The target was bacterial ammonia monooxygenase, possibly a single domain of it.

Target sequence: MSGFTRLSAVLEDADGKLFFGCPGCNMLHGLNVLNGLKPDWTWNGDAEKPKFSPSVLVTYRWGPEQAEVRCHSFAREGRIEFFSDCTHALAGKTVDLPSVEDY

Starting nanobody binder, numbered sequentially along the chain: DVQLVESGGGLVQAGGSLRLSCAASGFTRLSFLMYWGRQAPGKGREWVSGINVYNGETYYADSVKGRFTISRDNAKNTLYLQMNNLKPEDTALYYCARRDAGVTPKEYWGQGTQVTVSS

Folding the sequences together gives this model.
């Protein structure tokens, strides 16, 4: 992987941004943690069971109607907890973090 | 160093076909969404077609459904737009774009390739 360093089955580093897989969005989410850029997240330092604070909110518009896509979650205890305001099927659910190799 | 380079545009008669290509450099992992947009002179940008590179799901504006097909070649990191049954109203600068993974997402786009459909 160009520029990525595997930290665990569920977490990768690229230039101080940490990436984990999101099964709700079916893509990686990248957080500023170690790179001095804002907005940033506090990481518990555990690559196997990462916890990030604050919550993760990803929003964008997609498709010909420019519909809002919203993914709102906590990553903690090696799992991802989705808030009910997500626009995908895992809204309100908690699931294990997937392998980053699935993305 | 993300770079998107479109090619395949040109002049074509109505009813004709063109295949646009968008070469993306610097990626071995596809952590993003890609789409084609277009802009006719004096008009706003129009979202044309997109693909979720993870699950292969494709999306089309109503104006191009059944005539345009988006696809990609994972091995070459290249996005395609096959345009069939072209109409004069398809005349525009066509650009590819990608939306990066992350909570402060960035969009990248190329300079575009001109498609001109004569009647």
């Amino acid at each position: 992987m160009s520029g990525f360093t595997r930290l665990s089955a569920v977490l990768e580093d690229a230039d101080g941004k940490l990436f984990f897989g999101c099964p709700g969005c079916n893509m990686l989410h990248g957080l500023n943690v170690l790179n001095g850029l804002k907005p940033d997240w506090t990481w518990n330092g555990d690559a196997e069971k990462p916890k990030f604070s604050p919550s993760v909110l990803v929003t964008y518009r997609w498709g010909p109607e420019q519909a809002e896509v919203r993914c709102h979650s906590f990553a903690r205890e090696g799992r991802i907890e989705f808030f009910s305001d997500c626009t995908h099927a895992l809204a309100g659910k908690t699931v294990d973090l997937p392998s980053v190799e699935d993305y | 160093d993300v770079q998107l380079v479109e090619s395949g545009g040109g002049l074509v008669q109505a009813g004709g076909s063109l295949r646009l290509s968008c070469a993306a450099s610097g990626f071995t992992r596809l952590s993003f969404l890609m789409y084609w947009g277009r802009q006719a002179p004096g008009k706003g940008r129009e979202w044309v077609s997109g693909i979720n590179v993870y699950n292969g799901e494709t999306y089309y504006a109503d104006s191009v459904k059944g005539r345009f097909t988006i696809s990609r070649d994972n091995a070459k990191n290249t996005l395609y737009l096959q345009m069939n049954n072209l109409k004069p109203e398809d005349t525009a600068l066509y650009y590819c774009a990608r939306r990066d993974a992350g909570v402060t997402p960035k969009e990248y786009w190329g300079q575009g390739t001109q498609v001109t459909v004569s009647s």

All structures and binding outcomes described here were computed rather than measured.

The first variant combined the swaps L33Q and G102F, and was predicted to perform like the starting binder, which remained the working design. In CDR1, L33 had rested against target Y60 and W62; glutamine kept both, reached target M27 and hydrogen-bonded to Y60. In CDR3, G102 had only grazed the target, whereas phenylalanine met target K17 and F19. Binder R29, however, lost its hydrogen bond to the backbone of target Y103, so gains and losses may have cancelled.

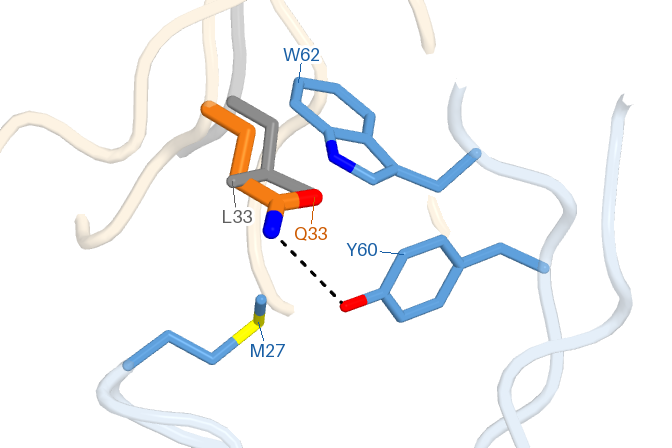
Close-up of L33Q, with the old side chain in gray, the new one in orange and target M27, Y60 and W62 in blue. In every panel, a dashed line is a polar contact in that particular model; some don't hold up in repeat predictions, and the text doesn't count them.

Carrying Y54N and R99L, the binder was predicted to bind better than the working design, and both swaps were kept. In CDR2, Y54 had lain against target N26, M27 and Y103, while the smaller asparagine hydrogen-bonded to the N26 backbone. In CDR3, leucine retained the arginine's contact with target Y60 and added W62. An uncharged, hydrophobic side chain plausibly suited these rings, although neither swap could be credited alone.

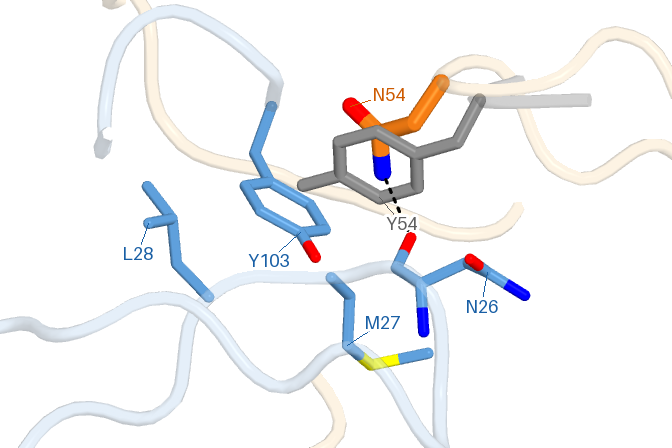
Close-up of Y54N with target N26, M27, L28 and Y103.

If tested, Y59F was expected to come out level with the working design, and it was not adopted. Either ring at this CDR2 position leaned on target W62, suggesting that the hydroxyl contributed little. Elsewhere, binder R29 lost touch with target F4.

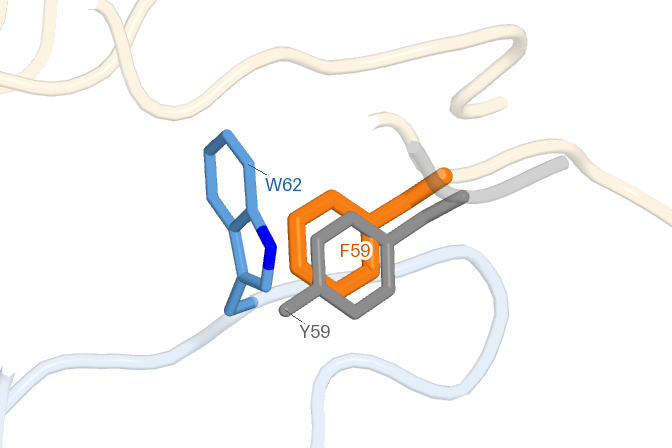
Close-up of Y59F beside target W62.

Were the binder to carry G50M and L99G, its predicted affinity would fall sharply, so the pair was set aside. G50 in CDR2 had sat at the edge of target W62, and binder L99 had engaged target Y60 and W62. The variant could not be placed reliably on the target, leaving its contacts unknown. Methionine may have crowded the tryptophan, or glycine may have removed useful packing and loosened CDR3.

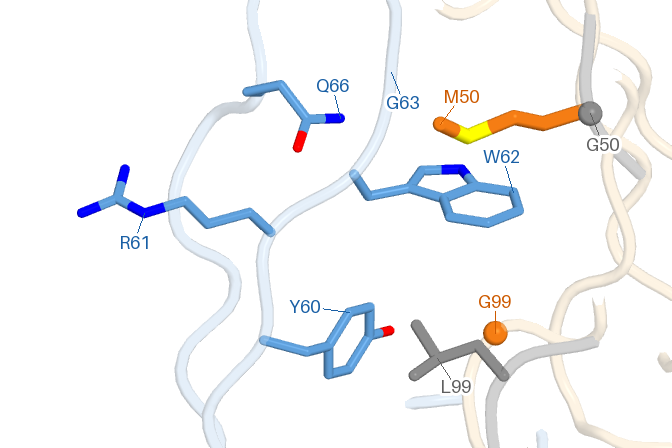
Close-up of L99G and G50M, laid onto the earlier design's pose, with target Y60, R61, W62, G63 and Q66.

When N55S was assessed, the binder outperformed the working design in the predictions and took its place. N55 in CDR2 had only brushed target N26, whereas the shorter serine settled against it. In CDR1, F32 gained contacts with target M27, L28 and Y103, while binder S31 gave up target M27 and a hydrogen bond to the L28 backbone, and binder R29 left target F4. The benefit may therefore have come partly from a resettling of the neighboring loop.

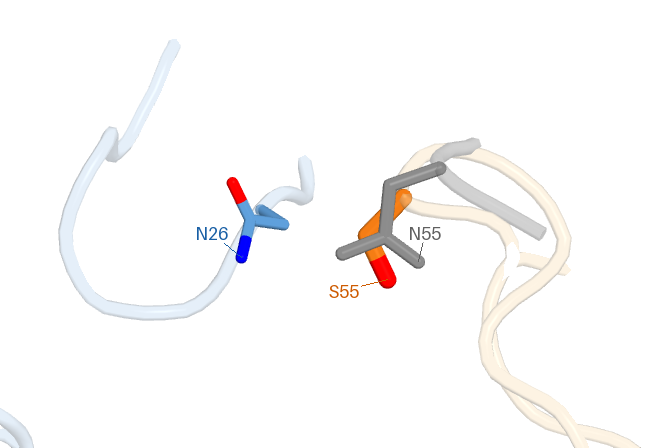
Close-up of N55S beside target N26.

With T28N and G50P, modelled binding was far worse than that of the working design, and neither swap was kept. Binder position 28 in CDR1 exchanged a marginal contact with target D15 for packing against F4. Proline at position 50 met target W62 more fully than glycine had, but binder Y35 and W47 both lost that tryptophan. Binder F32 also left target Y103, while binder Y59 picked up target G63 and P64. Proline may have distorted the surface holding W62, though its effect was not isolated.

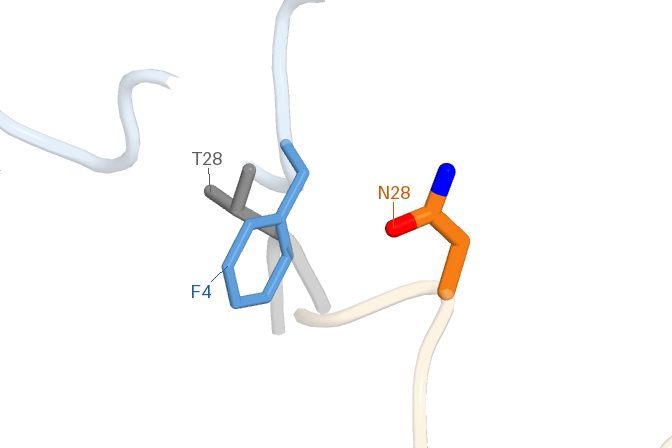
Close-up of T28N near target F4, with the earlier binder laid onto the new pose.

Y35F was expected to come out ahead of the working design if tested, and it was carried forward. This CDR1 position lay against target W62 both before and after the swap. Removing the hydroxyl may have spared the cost of burying a polar group while preserving the aromatic contact. Binder R29 also regained target F4, and binder N54 formed a hydrogen bond to the backbone of target D102.

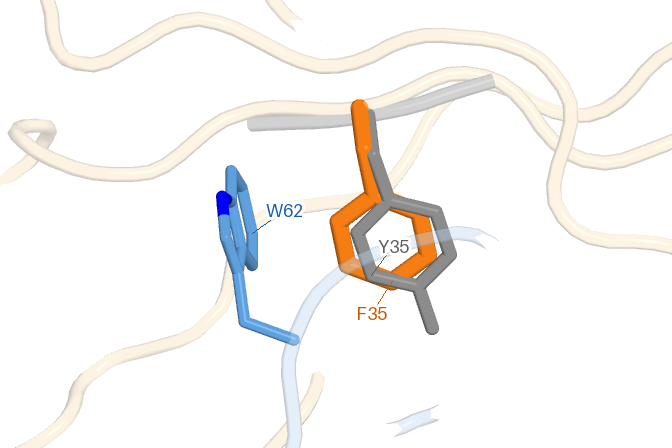
Close-up of Y35F beside target W62.

With F35Y and A101I in place, computed affinity fell steeply, and the working design was retained. Binder position 35 still met target W62, and isoleucine at position 101 in CDR3 touched target M27 and Y60, as alanine had. Binder S31 gained a hydrogen bond to the target L28 backbone, but binder L30 lost target F4, and binder F32 lost target M27 and L28. Restoring tyrosine undid the preceding gain, and the larger size of this loss suggested that the bulkier isoleucine also did harm.

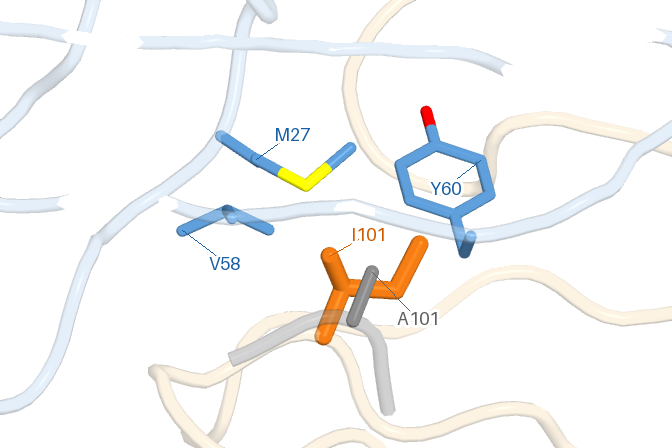
Close-up of A101I with target M27, V58 and Y60.

M34V was assessed next; the binder was predicted to underperform the working design, and the swap was dropped. Neither side chain at this CDR1 position did more than skim target W62, so direct contacts did not explain the result. Binder R29, however, lost target F4 and its hydrogen bonds to the backbones of target V100 and Y103. Methionine may have supported the loop from within in a way that the shorter, branched valine could not.

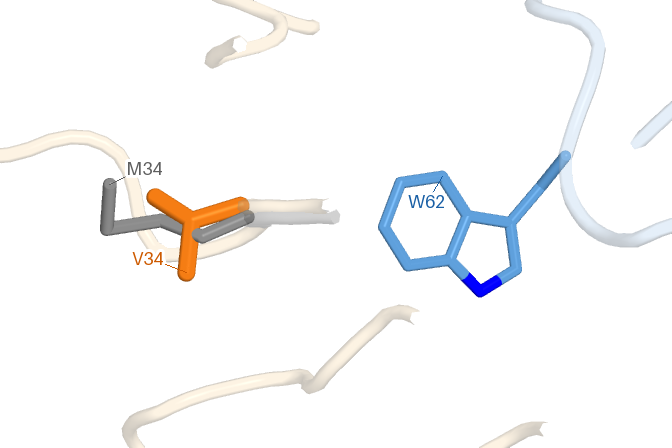
Close-up of M34V with target W62.

Carrying F35H and L99E, the binder was predicted to bind far worse than the working design, which stayed unchanged. Histidine remained against target W62, but glutamate kept only target Y60 from the leucine's aromatic partners. Binder N54 also lost its hydrogen bond to the target D102 backbone. Both swaps put polar groups where shedding water was probably costly, and their shares of the loss could not be separated.

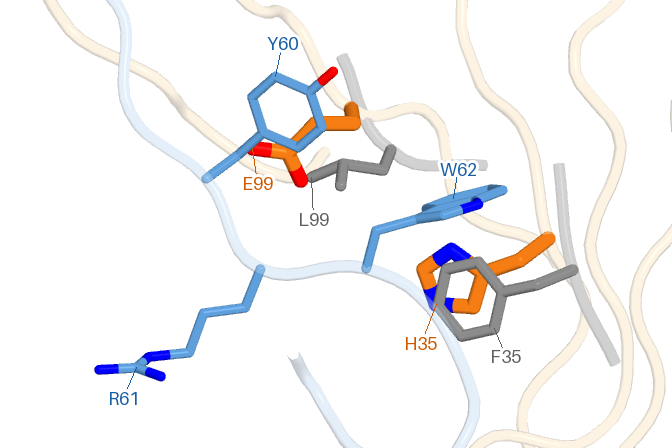
Close-up of L99E and F35H with target Y60, R61 and W62.

If tested, R29I was expected to finish far behind the working design, and it was discarded. This CDR1 arginine had formed a salt bridge with target E12, hydrogen-bonded to the backbones of target V100 and Y103, and lain along target F4 and L28. Isoleucine, short and uncharged, found no lasting partner. Binder L30 and F32 also lost target F4 and L28, respectively, suggesting that arginine had helped anchor the loop.

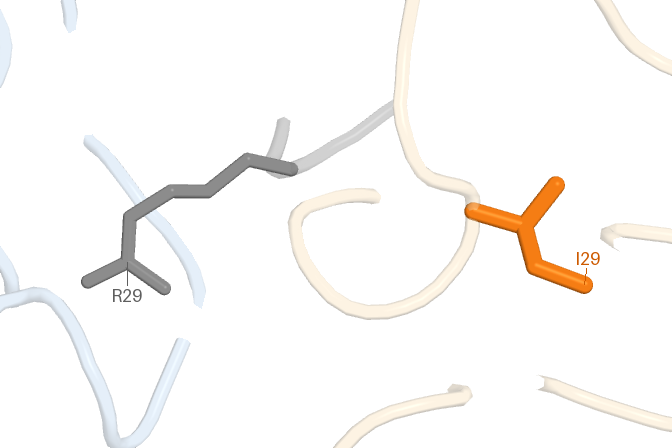
Close-up of R29I, with the earlier binder laid onto the new pose.

Were the binder to carry N54D, its modelled affinity would drop greatly, so asparagine was retained. It had touched target N26 and Y103 and hydrogen-bonded to the target D102 backbone. Aspartate kept Y103 but shifted to target M27 and a hydrogen bond with the L28 backbone. Binder S31 and T104 gained contacts, while binder L30 and F32 lost some. A carboxylate cannot donate hydrogen bonds as an amide does, and its charge may have been unfavorable near the acidic target D102.

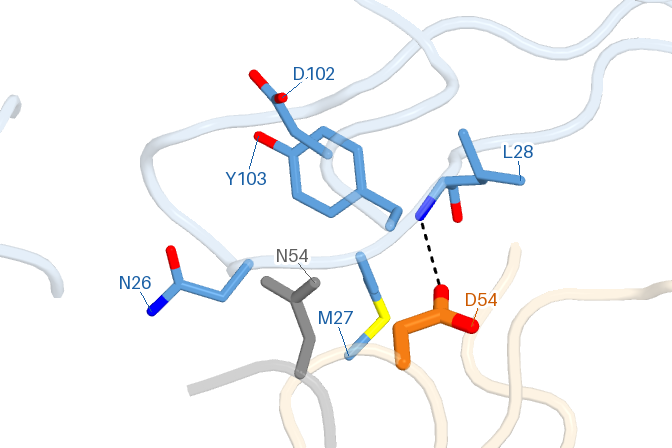
Close-up of N54D with target N26, M27, L28, D102 and Y103.

On assessment, A101L was predicted to underperform the working design by a wide margin and was not kept. Leucine preserved the alanine's contacts with target M27 and Y60 and added V58, while binder V103 reached target P39. However, binder R29 lost its hydrogen bond to the target V100 backbone, and binder N54 traded its packing against target N26 and its bond to D102 for a bond to the N26 backbone. As with isoleucine, extra bulk here may have shifted the binder out of its preferred fit.

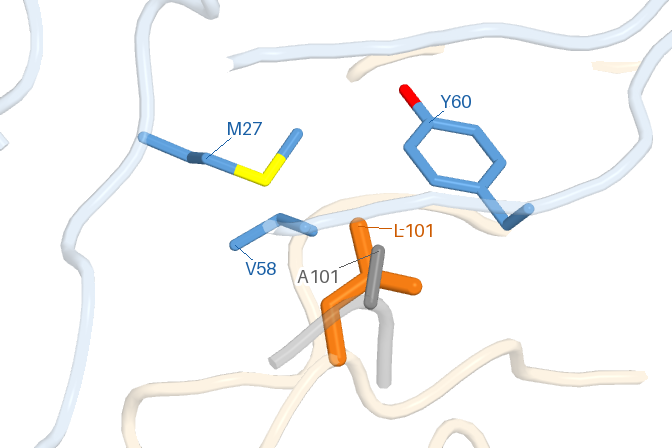
Close-up of A101L with target M27, V58 and Y60.

Bearing G102V, the binder showed much weaker predicted binding than the working design, and glycine stayed. Glycine had made only glancing contact with target V58, and valine did little more with target L28, G30 and V58. Binder P105 gained target Y60, but binder N54 lost target N26 and its bond to the D102 backbone. Since phenylalanine had been tolerated here alongside L33Q, valine's branching close to the backbone seemed a likelier cause than size alone.

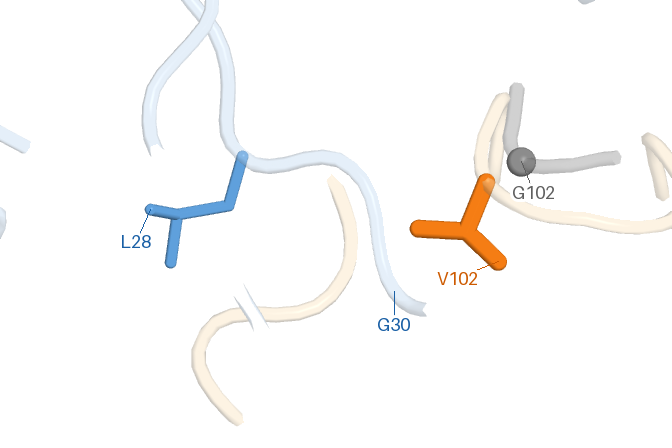
Close-up of G102V with target L28 and G30.

In a test, R29K would be expected to finish level with the working design, which therefore kept arginine. Lysine preserved the salt bridge to target E12 and the contacts with target F4 and L28, and added A14 and F19. It lacked the arginine's backbone hydrogen bonds; binder L30 also lost target F4, and binder N54 its bond to target D102. Set against isoleucine, this result suggested that a long, positively charged side chain was the main requirement.

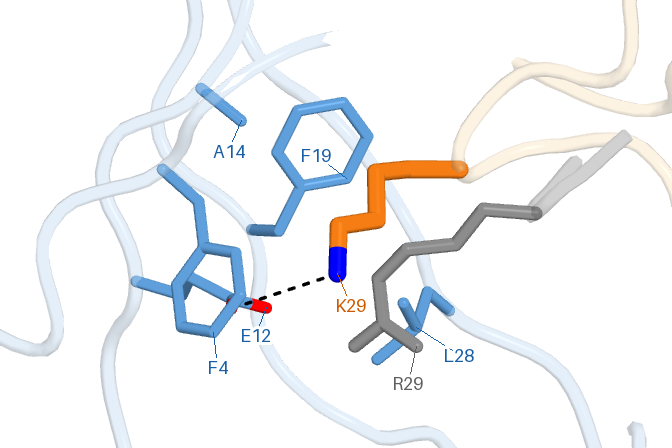
Close-up of R29K with target F4, E12, A14, F19 and L28, the earlier binder laid onto the new pose.

With L33Q alone, predicted affinity fell far below that of the working design, and leucine was retained. Leucine had nestled among target M27, Y60 and W62; glutamine kept M27 and W62 but replaced the packing against Y60 with a hydrogen bond. Binder S31 and N54 gained bonds to the target backbone, while binder L30 lost target F4 and F19, and binder F32 lost target M27. The polar bonds apparently did not repay the lost hydrophobic contact. In the first variant, G102F or the different surrounding sequence may have masked this cost.

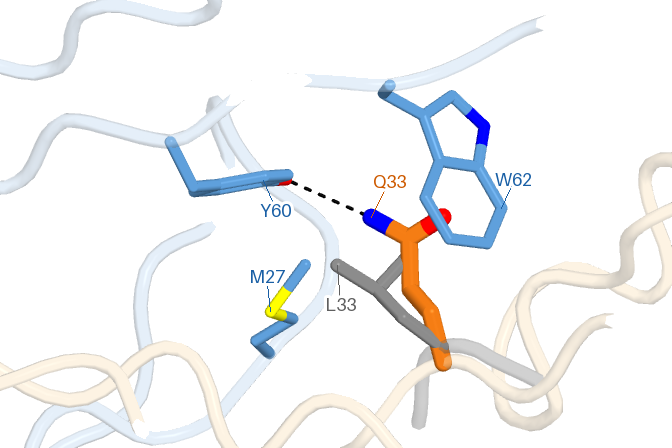
Close-up of L33Q with target M27, Y60 and W62.

The best design overall carried Y35F, Y54N, N55S and R99L. It was predicted to bind far better than the starting nanobody, and its interface was modelled with confidence.

Final sequence: DVQLVESGGGLVQAGGSLRLSCAASGFTRLSFLMFWGRQAPGKGREWVSGINVNSGETYYADSVKGRFTISRDNAKNTLYLQMNNLKPEDTALYYCARLDAGVTPKEYWGQGTQVTVSS

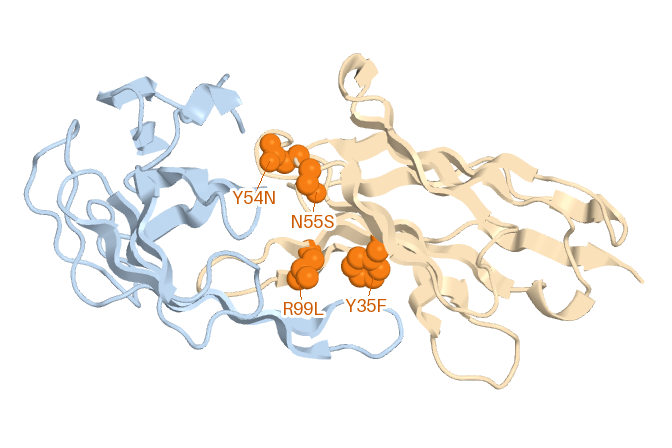
The whole final complex, with the target in pale blue, the binder in pale orange and the side chains that differ from the start as orange spheres.

Taken together, the predictions favored a hydrophobic surface around target M27, Y60 and W62. The binder supplied it through leucines at 33 and 99, phenylalanine at 35, framework W47, tyrosine or phenylalanine at 59, and a small alanine at 101. They also favored arginine or lysine at binder position 29 to pair with target E12. Beside it, binder L30 and F32 covered target F4, F19, M27 and L28, although neither was varied. Near target N26 and D102, the preference was for compact, neutral polar residues in CDR2, namely asparagine at 54 and serine at 55, with binder N52 hydrogen-bonding to the backbones of target C25 and N26.

The predictions disfavored losing the long, positive side chain at binder position 29, placing a negative one at 54, enlarging 101, introducing glutamine alone at 33, or putting valine at 34 or 102. Paired swaps that replaced binder G50 or made 35 and 99 polar also fared poorly. Across the series, a new local contact was a poor guide to predicted affinity unless CDR1 and CDR2 also stayed well seated on the target.